# Fitting a helical minibinder to a bacterial Ig-like domain

The site on this target, a bacterial Ig-like domain-containing protein from Bacillota, mixes hydrophobic side chains on β-strands with acidic and polar groups. A binder has to cover the nonpolar surface without stripping water from polar groups to which it offers no partner.

Target sequence: MDTDTAQLSVNGVTVTPQESNYPPNTKRIVFKWKNDTNKQLLCEQSFGIQKKINGKWEDVYPDVAVGFSQEQIILDAHTQITHIYEISKYTNEIPIGQYRVISPVLVPVKKNTYDSQILSGEFPID

Starting minibinder, 74 residues: SLELTEEARRLIARMVAIVGGSPEAREMFLELLRRLRDSPDPEKVFREVRKEHPDDPNAIIFVNLMRRLVQLQQ

Folding the sequences together gives this model.
């Protein structure tokens, strides 16, 4: 068990990369988002990137002026969509290593009120 | 001004909706506001908060929304 791992999961939602690995300085990564819950989820287009260093996830700080669209992506109950993370909007360089994207998702709790949770998906650069 | 633009209004409304969703979200939001008030360098605040809270969805989303809000004040 990784001592630095927070639980970065939404029950019933999975995030998987379309490819098993990616080359250095890849610009875009396609993920599948599968919502097996009974709730419509609002997914943010903003994301962070983390690199696994000595068994722990550490932030990769952005090296460009970050400007993500603020439009939310609707992930309906019991559906699956593909989503593209534009890595180049976060960093111009992504060297060899084990990474994950982390992206907020809004889960409704009542009218106009949301709980913020994380979707995460790992991807290797090699 | 920030209060007059439609984008700024939508960003603020979204932050309010998230703040209402949990005490943890409210605490992170207030902490971020306090640090931004006390610092002349918003980007330094954003980096520090993310570093201190690497796996906190509230930190991720509020830093992103607030960064955009600061940019709209240009």
């Amino acid at each position: 068990m990784d001592t630095d791992t927070a639980q970065l999961s939404v029950n019933g939602v999975t995030v998987t990369p379309q490819e098993s690995n990616y080359p250095p300085n890849t610009k875009r990564i396609v993920f599948k988002w599968k919502n097996d819950t009974n709730k419509q989820l609002l997914c943010e287009q903003s994301f962070g990137i983390q690199k696994k260093i000595n068994g722990k996830w550490e932030d990769v700080y952005p090296d460009v002026a970050v400007g993500f669209s603020q439009e939310q992506i609707i992930l309906d109950a019991h559906t699956q969509i593909t989503h593209i993370y534009e890595i180049s909007k976060y960093t111009n360089e992504i060297p060899i290593g084990q990474y994950r994207v982390i992206s907020p998702v809004l889960v409704p709790v009542k009218k106009n009120t949301y709980d913020s949770q994380i979707l995460s998906g790992e991807f290797p650069i090699d | 001004s920030l209060e007059l633009t439609e984008e700024a209004r939508r960003l603020i409304a979204r932050m309010v909706a998230i703040v209402g969703g949990s005490p943890e979200a409210r605490e992170m939001f207030l902490e971020l506001l306090r640090r931004l008030r006390d610092s002349p360098d918003p980007e330094k605040v954003f980096r520090e908060v993310r570093k201190e809270h690497p796996d906190d969805p509230n930190a991720i989303i509020f830093v992103n929304l607030m960064r955009r809000l600061v940019q709209l004040q240009q």

All structures and binding effects here are computed rather than measured, and they may be mistaken.

At the start, binder helix 4 lays Pro57, Ile60 and Ile61 against the target strands around Pro104. From helix 1, Arg14 pairs with target Glu44 and Ile18 meets target Leu106. Helix 3 runs past target Asp59 and Tyr61.

## 1. Gly21 to Ile

Changing binder Gly21 to Ile is expected to hurt binding. The glycine, in helix 1, only grazes target Val109, Thr113 and Tyr114. Isoleucine rests against Tyr114 and makes a backbone hydrogen bond with it, but binder Ala17 loses those same interactions, and binder Glu24 comes near the like charge of target Asp115. The larger residue seems to relocate an existing contact at an electrostatic cost, and Gly21 stays.

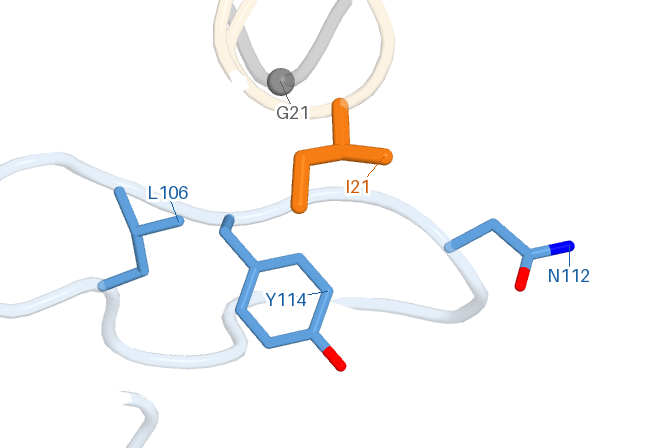
Gly21 to Ile near target Leu106, Asn112 and Tyr114, with the old binder laid onto the new pose, the old residue gray, the new orange and the target's residues blue. In every panel, a dashed line is a polar contact in that particular model; the text follows the consensus of the predictions, so the two can differ.

## 2. Arg47 to Glu

With binder Arg47 changed to Glu, the mutant is predicted to bind more tightly. The arginine in helix 3 leans on target Tyr61, whereas glutamate finds no lasting partner, and the salt bridge from binder Arg50 to target Asp59 also disappears. These losses do not explain the gain, but Glu47 is carried forward.

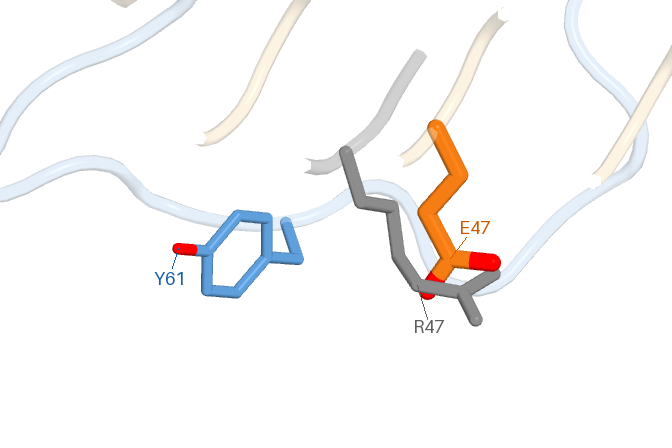
Arg47 to Glu, shown with target Tyr61.

## 3. Ile61 to Met

The substitution of binder Ile61 to Met is predicted to destabilize the complex severely. Isoleucine sits in helix 4 against target Glu44 and Pro104, and the mutant cannot be placed reliably on the target. Both side chains are hydrophobic, so shape is the likely issue: a compact, branched residue may fit where a longer, flexible one does not.

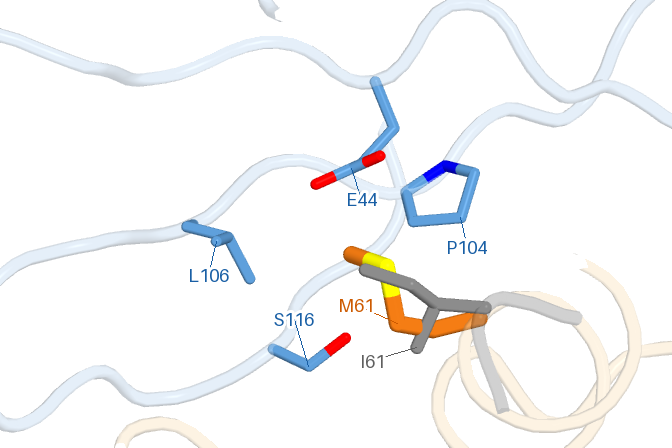
Ile61 to Met, laid onto the earlier pose among target Glu44, Pro104, Leu106 and Ser116.

## 4. Asp55 to Thr and Ile60 to Phe

Together, binder Asp55 to Thr and Ile60 to Phe are predicted to stabilize the complex. In the best design so far, the loop aspartate only skims target Gln50, Ile102 and Ile118; threonine settles against target Leu8. In helix 4, phenylalanine keeps the isoleucine's contacts with target Ile102 and Pro104 and extends to Ser46, Phe47, Gly48 and Ile118. Target Gly48, having no side chain, plausibly leaves room for the ring.

Binder Ile61 also gains target Leu106, and binder Arg67 hydrogen-bonds to the backbone of target Val66. The credit cannot be divided between the substitutions, and both are kept.

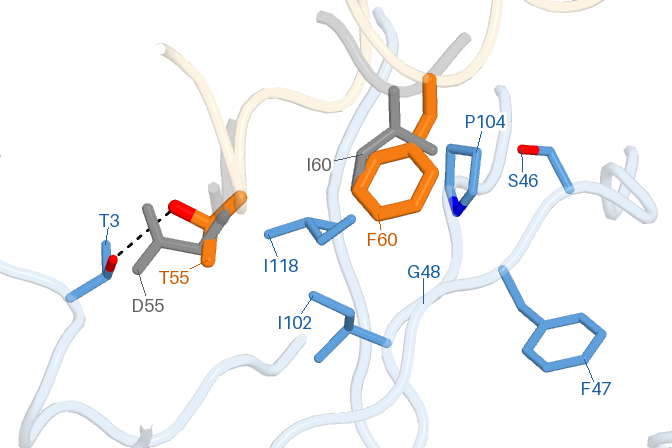
Ile60 to Phe and Asp55 to Thr, with target Thr3, Ser46, Phe47, Gly48, Ile102, Pro104 and Ile118.

## 5. Glu47 to Arg and Val49 to Ile

Combining binder Glu47 to Arg with Val49 to Ile gives a mutant that underperforms in silico. Neither helix 3 position holds a steady target contact before or after, yet the binder shifts. Its Arg50 and Arg67 gain salt bridges to target Asp59 and Asp63, while its Lys51 leaves target Tyr61 and its Phe60 and Asn64 leave target Ser46. The new ion pairs may be poor compensation for lost packing. Neither substitution is kept.

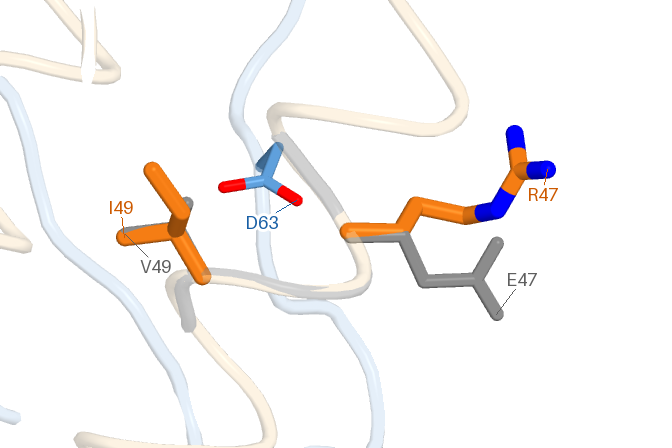
Glu47 to Arg and Val49 to Ile with target Asp63, the old binder laid onto the new pose.

## 6. Glu24 to Ala

Weaker binding is predicted when binder Glu24 goes to Ala. This helix 2 position has no persistent target contact with either side chain, so the interface offers no explanation. Glu24 remains.

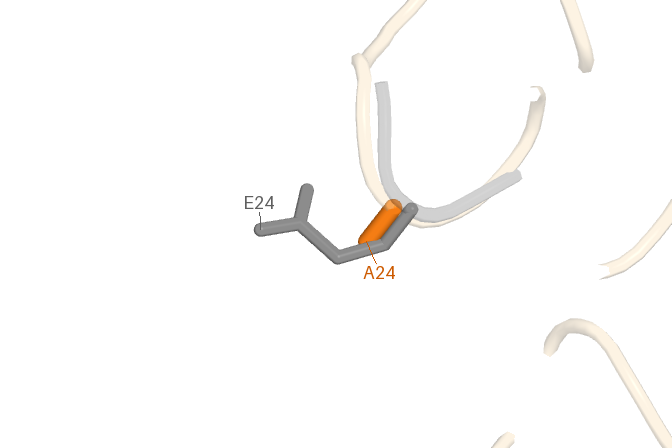
Glu24 to Ala, with no target residue close enough to draw.

## 7. Arg14 to Tyr and Glu43 to Gln

Binder Arg14 to Tyr, paired with Glu43 to Gln, is expected to hurt badly. Arg14 forms a salt bridge with target Glu44, hydrogen-bonds to the backbone of target Gln70 and lies against target Gln72, while Glu43 has no regular partner on the target. No dependable pose emerges for the mutant. Tyrosine cannot replace the arginine's charge, which makes it the likelier cause, though it is not tested alone.

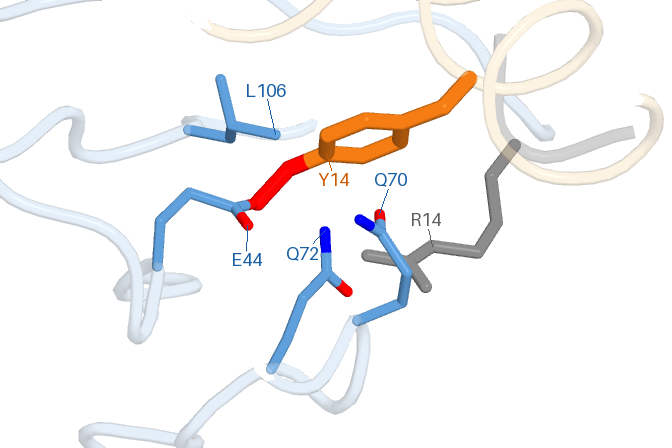
Arg14 to Tyr, with target Glu44, Gln70, Gln72 and Leu106.

## 8. Ile18 to Val and Lys51 to Trp

The mutant carrying binder Ile18 to Val and Lys51 to Trp outperforms the best design so far in silico. Valine, one carbon smaller, preserves the contact with target Leu106. In helix 3, lysine meets only target Tyr61, whereas tryptophan spreads across Asp59, Tyr61 and Pro62. Its broad, rigid indole is a natural partner for tyrosine and proline rings.

The pair apparently outweighs some losses, as binder Ile61, Asn64 and Arg67 release target Leu106, Phe68 and Val66, respectively. Both substitutions go forward.

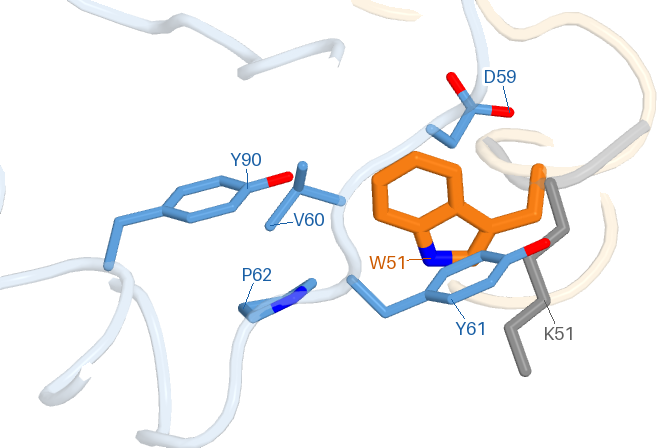
Lys51 to Trp, with target Asp59, Val60, Tyr61, Pro62 and Tyr90.

## 9. Pro57 to Leu

After Pro57 to Leu, the binder is predicted to bind far more weakly. The proline, at the start of helix 4, nestles against target Ser116, Gln117 and Ile118; with leucine, the binding position becomes uncertain. Proline suits a helix's first turn, and its small ring probably allows a close approach to the strand that leucine would obstruct.

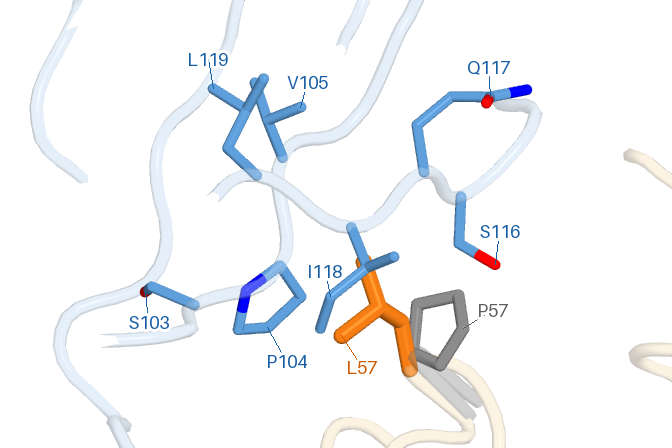
Pro57 to Leu, laid onto the earlier pose beside target Ser103 through Val105 and Ser116 through Leu119.

## 10. Asn64 to Pro

Changing binder Asn64 to Pro is predicted to destabilize the complex greatly. The asparagine touches target Ser46, and the mutant has no convincing placement. This position lies well within helix 4, where proline, lacking an amide hydrogen, breaks the backbone hydrogen bonding. It may distort the helix that presents binder Phe60 and Ile61.

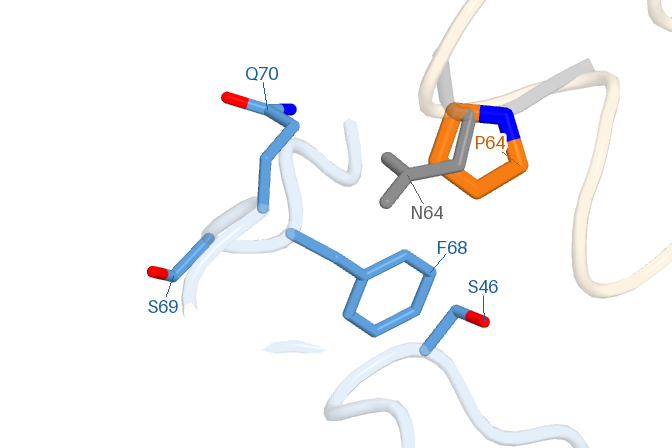
Asn64 to Pro, laid onto the earlier pose near target Ser46, Phe68, Ser69 and Gln70.

## 11. Trp51 to Lys and Phe60 to His

With Trp51 to Lys and Phe60 to His, the binder underperforms by a wide margin in silico. The tryptophan covers the patch around target Tyr61 and the phenylalanine the one around Gly48 and Pro104; without them, no trustworthy pose is found. Lysine offers less flat surface, and histidine brings polar nitrogens to a largely nonpolar spot, so either could contribute.

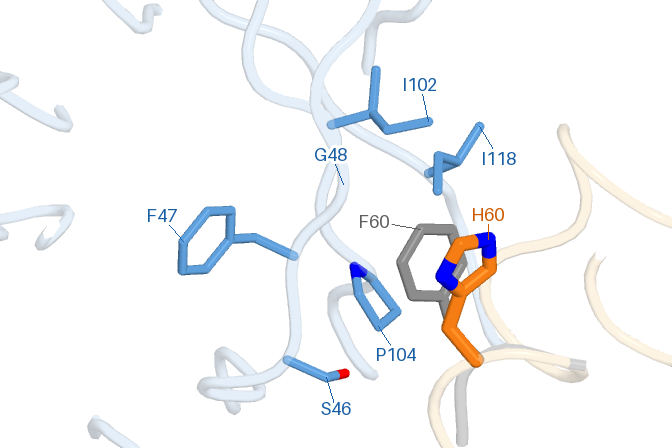
Phe60 to His, laid onto the earlier pose with target Ser46, Phe47, Gly48, Ile102, Pro104 and Ile118.

## 12. Val18 to His and Phe60 to Tyr

Binder Val18 to His together with Phe60 to Tyr is expected to hurt considerably. Histidine keeps valine's contact with target Leu106 and adds hydrogen bonds to target Glu44 and Ser116. Tyrosine, however, only brushes target Ser46, Phe47, Gly48 and Ile102, and lacks the phenylalanine's contacts with Pro104 and Ile118.

The binder moves: its backbone hydrogen bond from Ala17 to target Tyr114 gives way to one from Gly21 to target Ser116, and its Trp51 loses target Asp59 and Pro62. Either substitution could drive the shift, and the new hydrogen bonds seem not to repay the loosened aromatic packing.

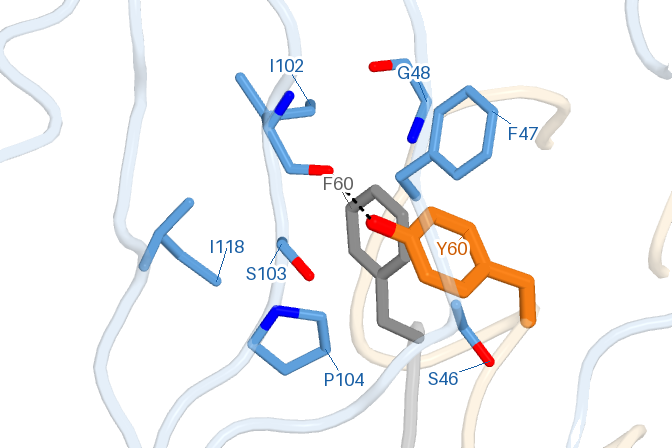
Phe60 to Tyr, with target Ser46 through Gly48, Ile102 through Pro104, and Ile118.

## 13. Trp51 to Ile

Much weaker binding is predicted for binder Trp51 to Ile. Tryptophan spans target Asp59, Tyr61 and Pro62, while the isoleucine mutant has no well-defined bound position. As a lone substitution, this indicates that hydrophobicity is not enough here; the reach and flat face of the indole probably matter.

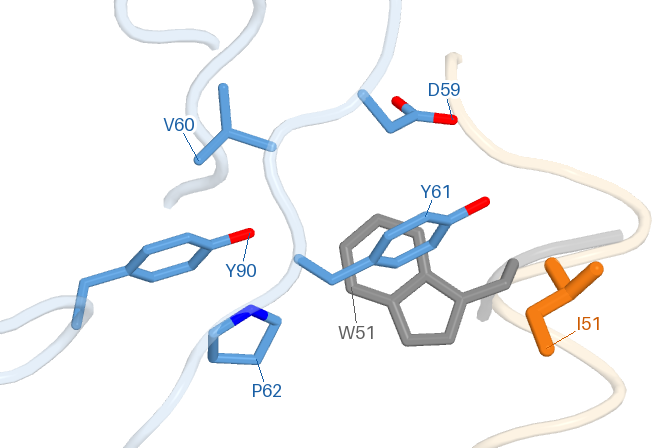
Trp51 to Ile, laid onto the earlier pose beside target Asp59 through Pro62 and Tyr90.

## 14. Arg14 to Lys and Phe60 to Gly

Taking binder Arg14 to Lys and Phe60 to Gly is predicted to destabilize the complex sharply. The mutant's pose is too uncertain to read contacts from. Lysine keeps the charge but may not engage target Glu44 and the Gln70 backbone at once, as arginine does. Glycine removes the ring over target Ile102 and Pro104 and also tends to weaken helices. The pairing leaves open whether lysine alone would be tolerated.

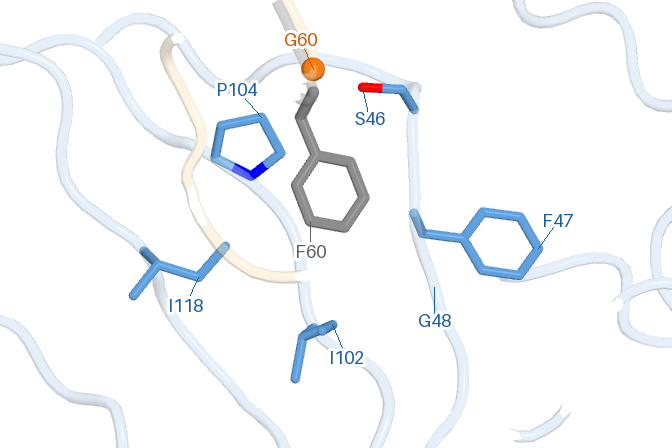
Phe60 to Gly, laid onto the earlier pose with target Ser46 through Gly48, Ile102, Pro104 and Ile118.

## 15. Trp51 to Lys and Thr55 to Gly

A binder with Trp51 to Lys and Thr55 to Gly strongly underperforms in silico. Lysine retains target Tyr61 but gives up Asp59 and Pro62, and glycine hardly reaches target Leu8, where threonine rests. Binder Pro54 also parts from target Asp59, and binder Leu65 from target Gln70. Thinner packing at several points, perhaps with a floppier loop, could account for the drop.

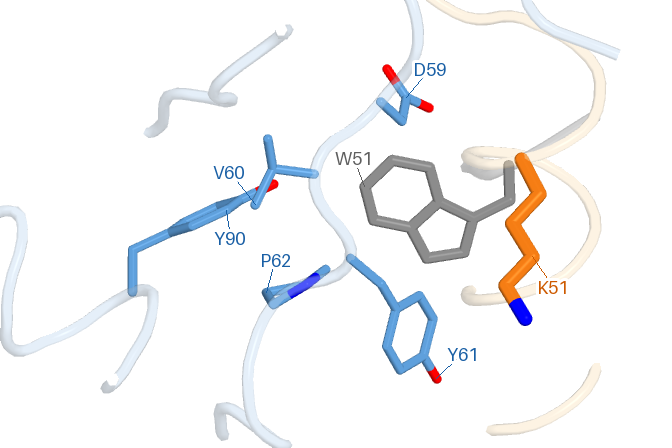
Trp51 to Lys, with target Asp59 through Pro62 and Tyr90.

## 16. Trp51 to Lys and Phe60 to Ile

Returning binder Trp51 to Lys and Phe60 to Ile is expected to hurt a great deal. The binder adopts a different pose, in which Lys51 has no stable target contact and Ile60 lies against target Asp59 instead of the patch around Pro104. The starting design reaches that patch with these same two residues, so their effect appears to depend on the surrounding sequence. Trp51 and Phe60 stay.

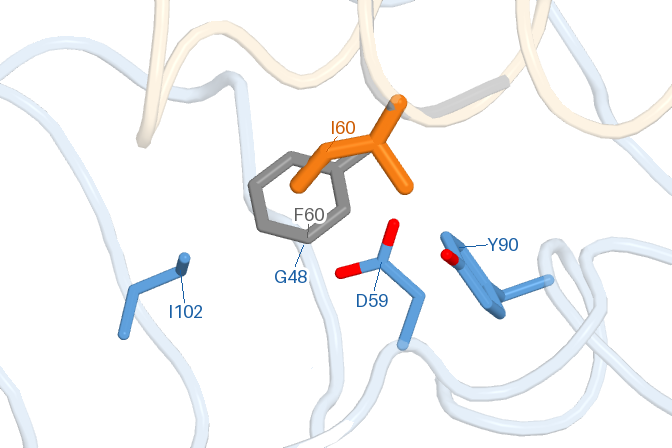
Phe60 to Ile with target Gly48, Asp59, Tyr90 and Ile102, the old binder laid onto the new pose.

## What this target wants from a binder

The best design overall is mutant 8, which carries Ile18 to Val, Arg47 to Glu, Lys51 to Trp, Asp55 to Thr and Ile60 to Phe. It is predicted to bind far more tightly than the starting design, with a confidently modelled interface.

Final sequence: SLELTEEARRLIARMVAVVGGSPEAREMFLELLRRLRDSPDPEKVFEEVRWEHPTDPNAFIFVNLMRRLVQLQQ

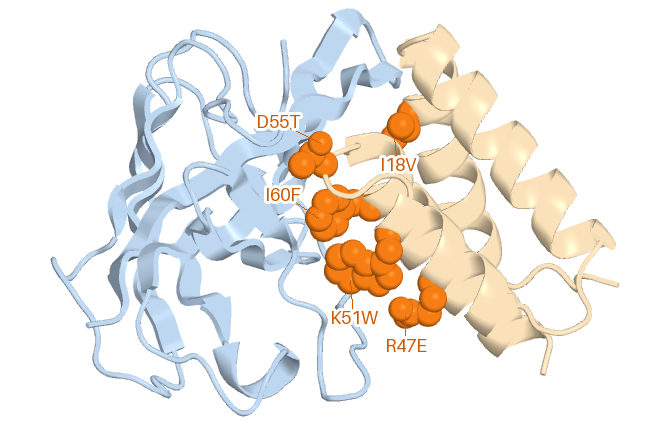
The whole final complex, target pale blue and binder pale orange, with side chains that differ from the start as orange spheres.

The predictions favor two aromatic anchors on the binder: Phe60 over target Gly48, Ile102, Pro104 and Ile118, and Trp51 across target Asp59, Tyr61 and Pro62. Only Trp51 is tested alone; the case for Phe60 rests on paired substitutions. Around them, the preferred binder residues are compact: Pro57 against the target strand at Ser116, Ile61 at target Pro104, Val18 at target Leu106 and Thr55 at target Leu8. Helix 1 supplies polar contacts, with Arg14 pairing with target Glu44 and the Ala17 backbone bonding to target Tyr114. Glutamates at binder positions 24 and 47 are also favored, for reasons the contacts do not reveal.

The predictions argue against isoleucine at binder position 21, longer side chains at 57 and 61, proline inside helix 4, and combinations that shrink the aromatic anchors or make them more polar. They also disfavor extra salt bridges or hydrogen bonds that come at the expense of that packing.